Scientist: The target is a putative HAD superfamily hydrolase from Haloferacaceae: MAAIYVDLDGTLLQYERSFADIFDDACAAVGIDATDEYQQYHLERFFERFTAFDDDPYLAAARDFCREYGLDVDPAVFRDARVEKERAATTVAPNVYDALDTLSTDYALGVLSNGVGYVQRGKLDAHGLTDRFDAIVVSHDVGAMKPDSRLFAVAEDRLPADEHVYVGDSAEDDIDGAVDAGWARTVHVVSDTATCSECRADLHVTPSEFDRIGEVL

The starting binder is a nanobody, numbered sequentially along its chain: QVQLVETGGGLVQPGGSLRLSCTASGFTFTIYSDNWVRQAPGKGLEWLSSIFSNGGLTTYADSVKGRFTISRDNAKNTLYLQMNSLQPDDTAVYFCARLGFSESGSLSLYWGQGTQVTVSS

The two are predicted to dock like this:
Amino acid sequence: MAAIYVDLDGTLLQYERSFADIFDDACAAVGIDATDEYQQYHLERFFERFTAFDDDPYLAAARDFCREYGLDVDPAVFRDARVEKERAATTVAPNVYDALDTLSTDYALGVLSNGVGYVQRGKLDAHGLTDRFDAIVVSHDVGAMKPDSRLFAVAEDRLPADEHVYVGDSAEDDIDGAVDAGWARTVHVVSDTATCSECRADLHVTPSEFDRIGEVL
Amino acid sequence: QVQLVETGGGLVQPGGSLRLSCTASGFTFTIYSDNWVRQAPGKGLEWLSSIFSNGGLTTYADSVKGRFTISRDNAKNTLYLQMNSLQPDDTAVYFCARLGFSESGSLSLYWGQGTQVTVSS
């Protein structure tokens, strides 16, 4: 019996808008005229809070941002807008749903993602994907992030199986992380499938070829 | 091909100092954070310090505040960690890590291989 874990951002979901666009959209939604300075400061605060494993880096960065510039906006309202605009920027290729449904007949399915729990679950919910997975493991719920083997170990405990398979878009976080954790098979989702001499994945597919991930089994 | 390479680890006596370096190559990101992280024997990862690519904004974990200083040299694409007043509890593998946005706007995290620091009398 095998369990298949899939990364979220860049694998199950694709982004139609940049991080800069998402920030601008969030500012507009709450009546802030975005500037490059605002975007850079907010992004810097988010990265620091995220890498420090803050309970809610989105809210903490919003608080830092609103305080720094004296903005008359409730930080929680800005956080909600920022999270909503991130979620709205995502798409799911049509073949993902059928591929997951096919795989679920024989395999346990999980999500394993670096991110913040409510944000990642919110993206899954918005695309009707949540109920297709038997486990959802998110780095900030655990206190470890890919490629740290501790996150992969938590994923193993949540879906016990003889073999674990990982599908992700990062050669380092996803592929190397899973291989170093001793996972049996890896699939690299990448926009250009030209041979990567340093990538350790067993199969390379594009996002539009997501229905091919089962070929690794 | 993106790469982060740490150097400067070694054996040092308690109360001593050591400077770690991390050289980055192959990155096209213009906005990112560089981070120092350590893993002591039998323990999890501990995030120590962060510095942003062009803002100079720095942060420190309470455990190292006042003893460690993060800095960077943009011309050399090199990150530094100055570690002073080292104690046996600072013994760990030290990693640099770069967090940035991928072309599609998703968060991407890259790690170095790590360098060993041992504080021992």

What does the site look like?

Colleague: It centres on a helical stretch of the target bearing Leu43, Phe46, Phe47 and Phe50, with Phe19 and Met145 nearby and acidic residues such as Glu44 and Glu172 around them. The nanobody's CDR3 covers much of this hydrophobic surface, CDR1 touches Phe47, and CDR2 lies along Gln40, Leu43 and Glu44. All structures and binding effects here are computed, with no experimental test.

Scientist: What happens if the binder takes asparagine 54 to glutamate in CDR2 and leucine 107 to phenylalanine in CDR3?

Colleague: Predicted affinity rises sharply, and this becomes the working design. Phe107 keeps the leucine's contacts with target Phe46, Phe47 and Phe50, reaches Phe19, and makes a backbone hydrogen bond to Asn114. Position 54 loses its hydrogen bond to target Gln40. A larger ring filling an aromatic cluster is the likelier cause, though neither swap is tested alone.

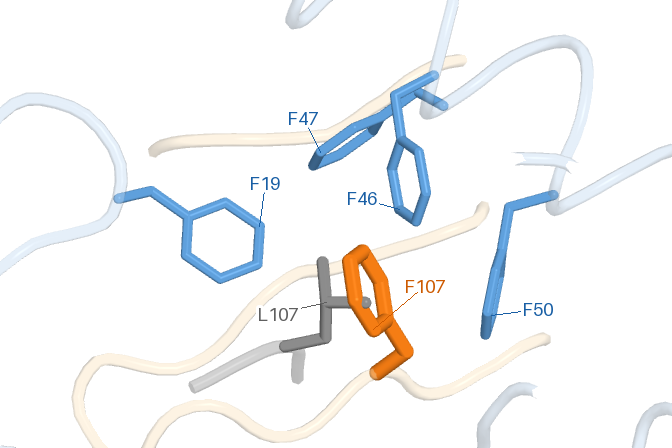
Leucine 107 to phenylalanine, with the old side chain gray, the new one orange, and target Phe19, Phe46, Phe47 and Phe50 blue. The close-ups each come from a single predicted structure, whose polar contacts are dashed; the text goes by what most predictions agree on, which may be fewer bonds.

Scientist: And glutamate 54 back to asparagine, with glycine 105 to phenylalanine in CDR3?

Colleague: That variant ranks higher, and both swaps carry forward. Glycine only grazes target Asp9 and Tyr15, whereas the ring lies against Tyr15, Ser18, Phe19, Ile22 and Glu86. Position 54 makes little contact either way, so the newly covered, partly hydrophobic patch probably explains the gain.

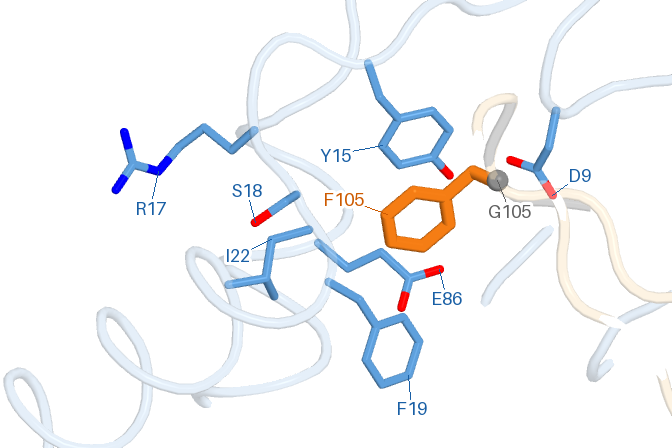
Glycine 105 to phenylalanine beside target Tyr15, Ser18, Phe19, Ile22 and Glu86.

Scientist: What about leucine 57 to arginine in CDR2, with phenylalanine 105 to glycine?

Colleague: The modelled interaction gets weaker, so the working design stays. Arg57 forms a salt bridge with target Glu44, replacing the leucine's backbone hydrogen bond. But glycine vacates the patch around target Phe19 and Ile22, and the charge pair apparently cannot compensate.

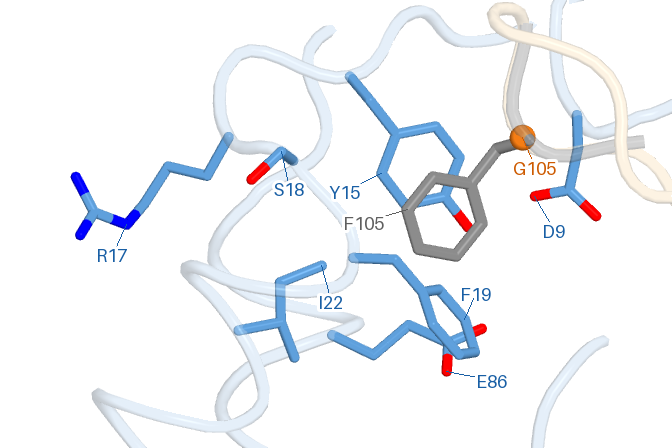
Phenylalanine 105 to glycine near target Tyr15, Phe19 and Ile22.

Scientist: Suppose phenylalanine 105 to glycine comes with serine 53 to tryptophan in CDR2?

Colleague: This ranks far lower, and neither swap is kept. The ring's contacts disappear again, while position 53 has no stable contact with the target as serine or tryptophan. The contacts don't explain why this fall is steeper.

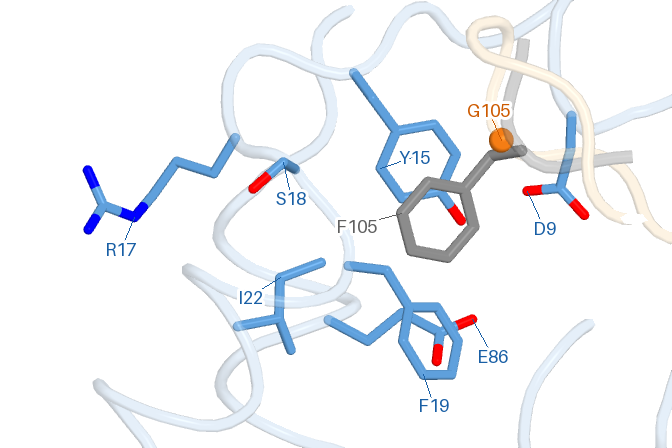
Phenylalanine 105 to glycine, with target Asp9, Tyr15, Phe19 and Glu86.

Scientist: How does leucine 57 to arginine fare alongside serine 108 to tyrosine in CDR3?

Colleague: It is predicted to bind much more weakly and is set aside. The nanobody shifts on the target, and Arg57 sits near target Arg45, a like charge, instead of against Glu44. Position 108 trades target Asp173 for Ser170, and binder Leu99 loses target Phe50 and Met145. Repulsion and the tyrosine's bulk could both contribute.

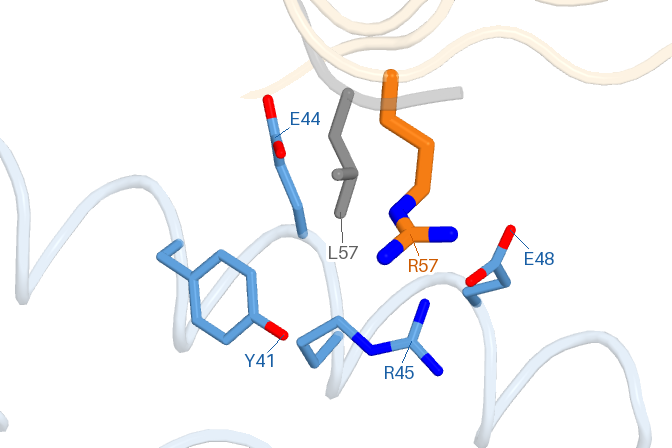
Leucine 57 to arginine among target Tyr41, Glu44, Arg45 and Glu48.

Scientist: What of serine 33 to tryptophan in CDR1, plus serine 108 to glutamate?

Colleague: The variant ranks far lower and is dropped. It cannot be placed reliably on the target, so any explanation is tentative. In the working design, Ser33 touches target Phe47 and Ser108 touches target Asp173. Tryptophan may crowd the former spot, and glutamate may be repelled at the latter.

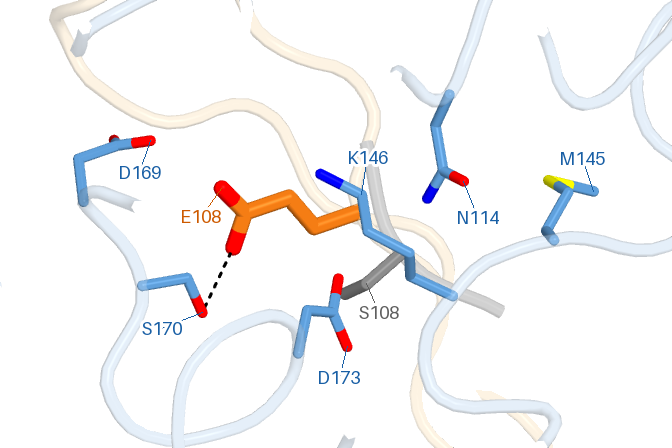
Serine 108 to glutamate, with target Lys146, Asp169 and Asp173.

Scientist: And asparagine 54 to glutamate, with phenylalanine 101 to leucine in CDR3?

Colleague: The pair is predicted to boost binding and joins the working design. Leu101 retains the contacts with target Phe19 and Phe47, so a ring seems unnecessary there. Glu54 makes a backbone hydrogen bond to target Gln40, which the asparagine only brushes, and target Glu44 now hydrogen bonds to binder Thr59 instead of Leu57. Either swap could be responsible.

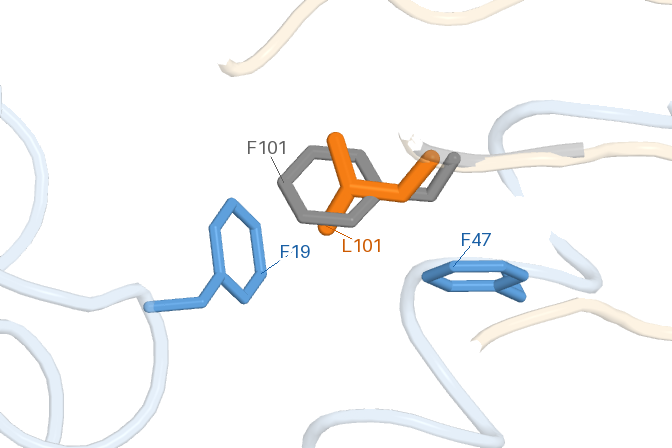
Phenylalanine 101 to leucine beside target Phe19 and Phe47.

Scientist: What do serine 33 to phenylalanine and, in CDR2, serine 50 to asparagine do?

Colleague: Predicted affinity falls, so both serines stay. Phe33 extends beyond target Phe47 to Glu48 and Thr51, while position 50 moves its hydrogen bond from target Glu44 to Glu48. Binder Asn35, Trp47 and Thr59 all lose contacts, suggesting that the larger side chains disturb their neighbours.

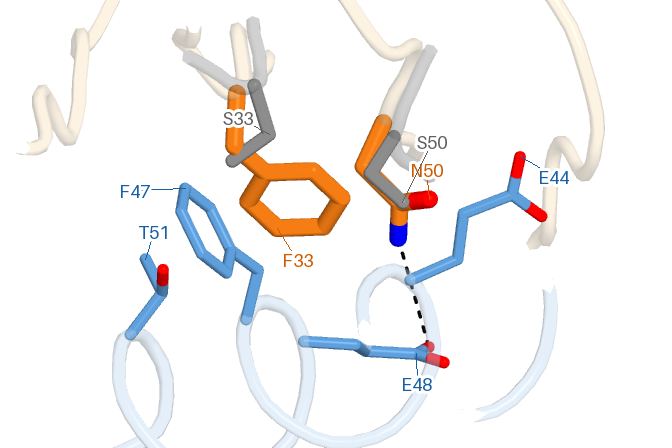
Serine 33 to phenylalanine and serine 50 to asparagine, with target Glu44, Phe47, Glu48 and Thr51.

Scientist: How about phenylalanine 52 to leucine and threonine 59 to alanine, both in CDR2?

Colleague: This variant is predicted to bind more tightly and becomes the working design. Leu52 keeps target Leu43 and Glu44 and exchanges Phe47 for Gln40. Ala59 rests against target Glu44 without the threonine's hydrogen bond, and binder Glu54 loses its bond to Gln40. Smaller side chains may fit this helix more comfortably, but the contacts give no clear reason.

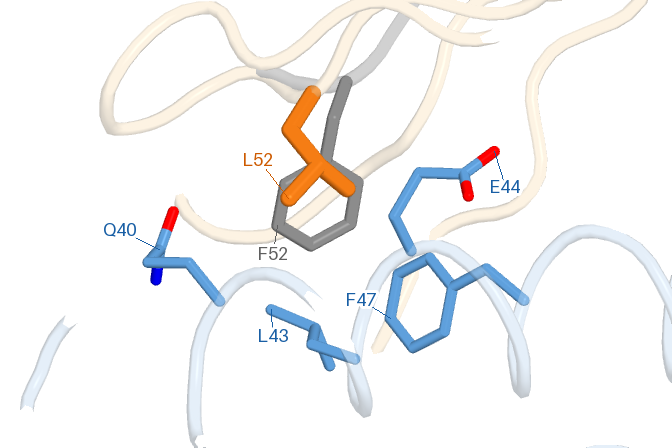
Phenylalanine 52 to leucine beside target Gln40, Leu43, Glu44 and Phe47.

Scientist: What if serine 33 to phenylalanine is paired with phenylalanine 105 to arginine?

Colleague: It ranks lower and isn't kept. Arg105 holds on to target Tyr15 and hydrogen bonds to the backbone of Arg17, but gives up Phe19, Ile22 and Glu86, so a charged chain seems a poor substitute for the ring. Phe33 reaches target Glu44 and Glu48, while binder Ala59 loses Glu44.

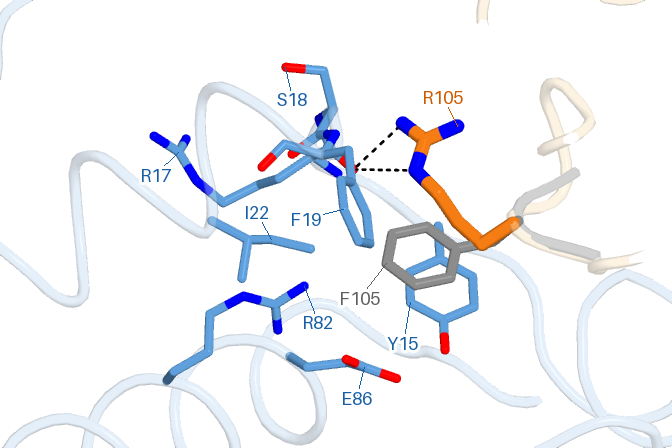
Phenylalanine 105 to arginine near target Tyr15, Arg17, Phe19 and Ile22.

Scientist: And within CDR3, leucine 101 to asparagine with serine 104 to tyrosine?

Colleague: The modelled interaction gets much weaker, and the working design stands. Neither new residue engages the target consistently. The binder loses both Leu101's hydrophobic contact with target Phe19 and Phe47 and Ser104's hydrogen bond to target Asp169. Asparagine is probably too polar for its spot, and tyrosine too long to place its hydroxyl as serine does.

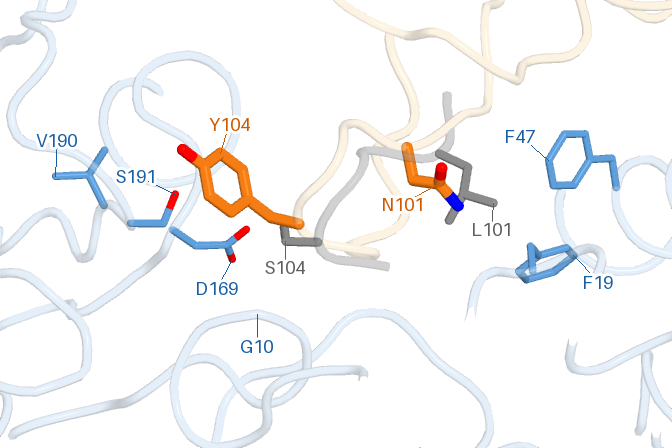
Leucine 101 to asparagine and serine 104 to tyrosine, with target Phe19, Phe47 and Asp169.

Scientist: What about serine 108 to arginine and tyrosine 110 to leucine, further along that loop?

Colleague: Together they are predicted to diminish binding, so neither stays. Arg108 replaces the serine's hydrogen bond to target Asp173 with salt bridges to Glu172 and Asp173. However, position 110 loses target Pro147, binder Leu99 loses target Met145, and binder Phe107 loses target Phe47. The lost packing may outweigh the complementary charge.

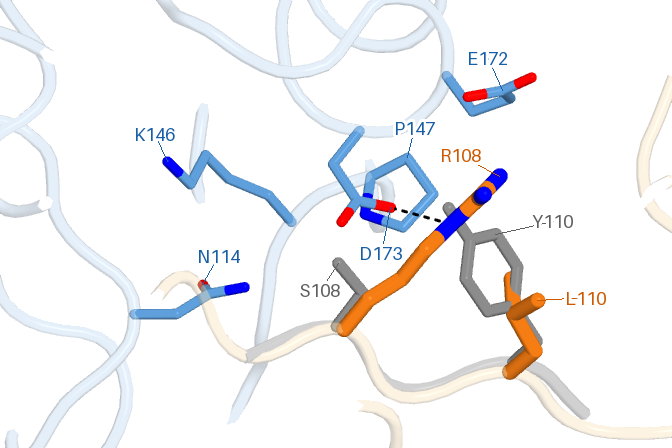
Serine 108 to arginine and tyrosine 110 to leucine, with target Pro147, Glu172 and Asp173.

Scientist: How does serine 33 to phenylalanine do with serine 104 to asparagine?

Colleague: Predicted affinity falls, and the serines remain. Asn104 preserves the hydrogen bond to target Asp169 and adds contact with Gly10, which looks harmless. Phe33 again reaches target Glu44 as binder Ala59 loses it. Every variant with a large ring at 33 ranks lower, which suggests limited room, although each carries another swap.

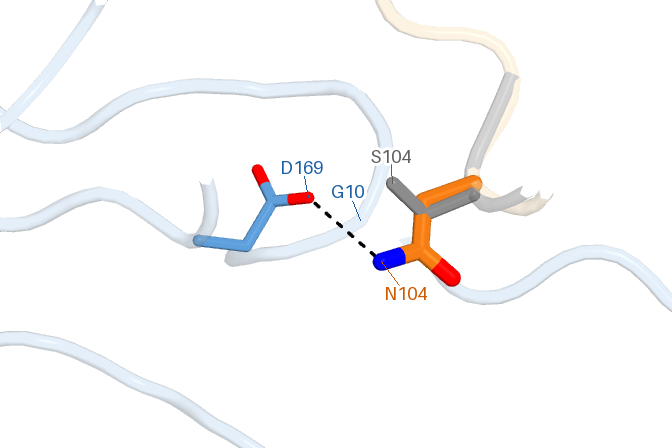
Serine 104 to asparagine beside target Gly10 and Asp169.

Scientist: And phenylalanine 105 to valine with leucine 109 to tyrosine, both in CDR3?

Colleague: That is predicted to bind far more weakly and is discarded. Valine touches target Tyr15 and Phe19 but seems too short for Ile22 and Glu86. Tyr109 keeps target Met145, trades Phe53 for Thr51 and adds a backbone hydrogen bond to Asp173. Binder Ile31 and Leu99 also lose hydrophobic contacts, so the cost may be spread widely.

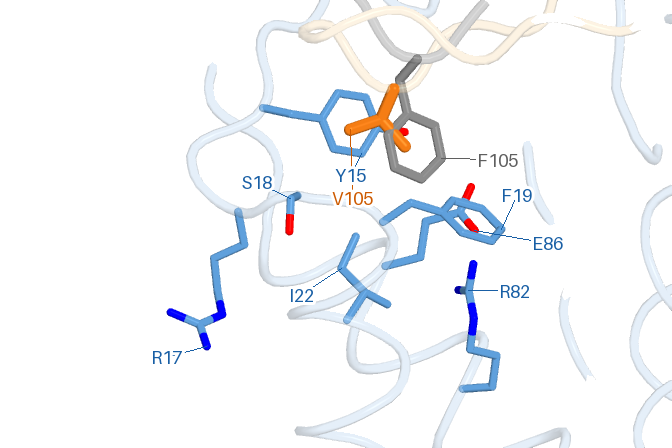
Phenylalanine 105 to valine near target Tyr15, Phe19, Ile22 and Glu86.

Scientist: What happens with serine 106 to asparagine and leucine 109 to aspartate in the same loop?

Colleague: The variant ranks much lower, leaving the working design unchanged. Asn106 keeps the hydrogen bond to target Asp169 but loses the one to Asp9's backbone. Asp109 abandons target Phe53 and Met145 and only skims Pro147 and Asp173. A negative charge probably suits neither that hydrophobic patch nor its acidic neighbour.

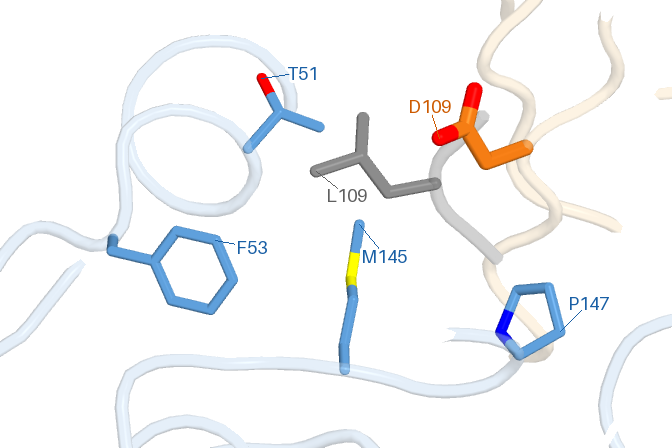
Leucine 109 to aspartate, with target Phe53, Met145 and Pro147.

Scientist: Which design ranks highest overall?

Colleague: The one combining Leu52, Glu54, Ala59, Leu101, Phe105 and Phe107. It is predicted to bind far more tightly than the start, with a confidently modelled interface: QVQLVETGGGLVQPGGSLRLSCTASGFTFTIYSDNWVRQAPGKGLEWLSSILSEGGLTAYADSVKGRFTISRDNAKNTLYLQMNSLQPDDTAVYFCARLGLSESFSFSLYWGQGTQVTVSS

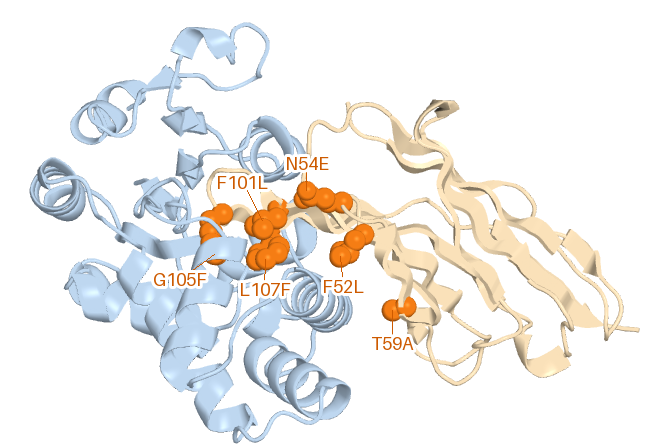
The final complex, with the target pale blue, the binder pale orange, and side chains that differ from the start as orange spheres.

Scientist: So what does this target want from a binder?

Colleague: The predictions favor a CDR3 that covers its hydrophobic patches. That means phenylalanine at 105 against target Tyr15, Phe19 and Ile22, and at 107 among Phe19, Phe46, Phe47 and Phe50, supported by binder leucines at 99, 101 and 109. Between them, serines at 104, 106 and 108 supply hydrogen bonds to target Asp169 and Asp173. Along the helix bearing target Glu44, they favor modest side chains: serine at 33 and 50, leucine at 52 and 57, and alanine at 59.

Since the swaps come in pairs, these preferences are inferences. The predictions argue against large rings at 33, small or charged residues at 105, polar replacements for the CDR3 leucines, and salt bridges gained while hydrophobic packing is lost.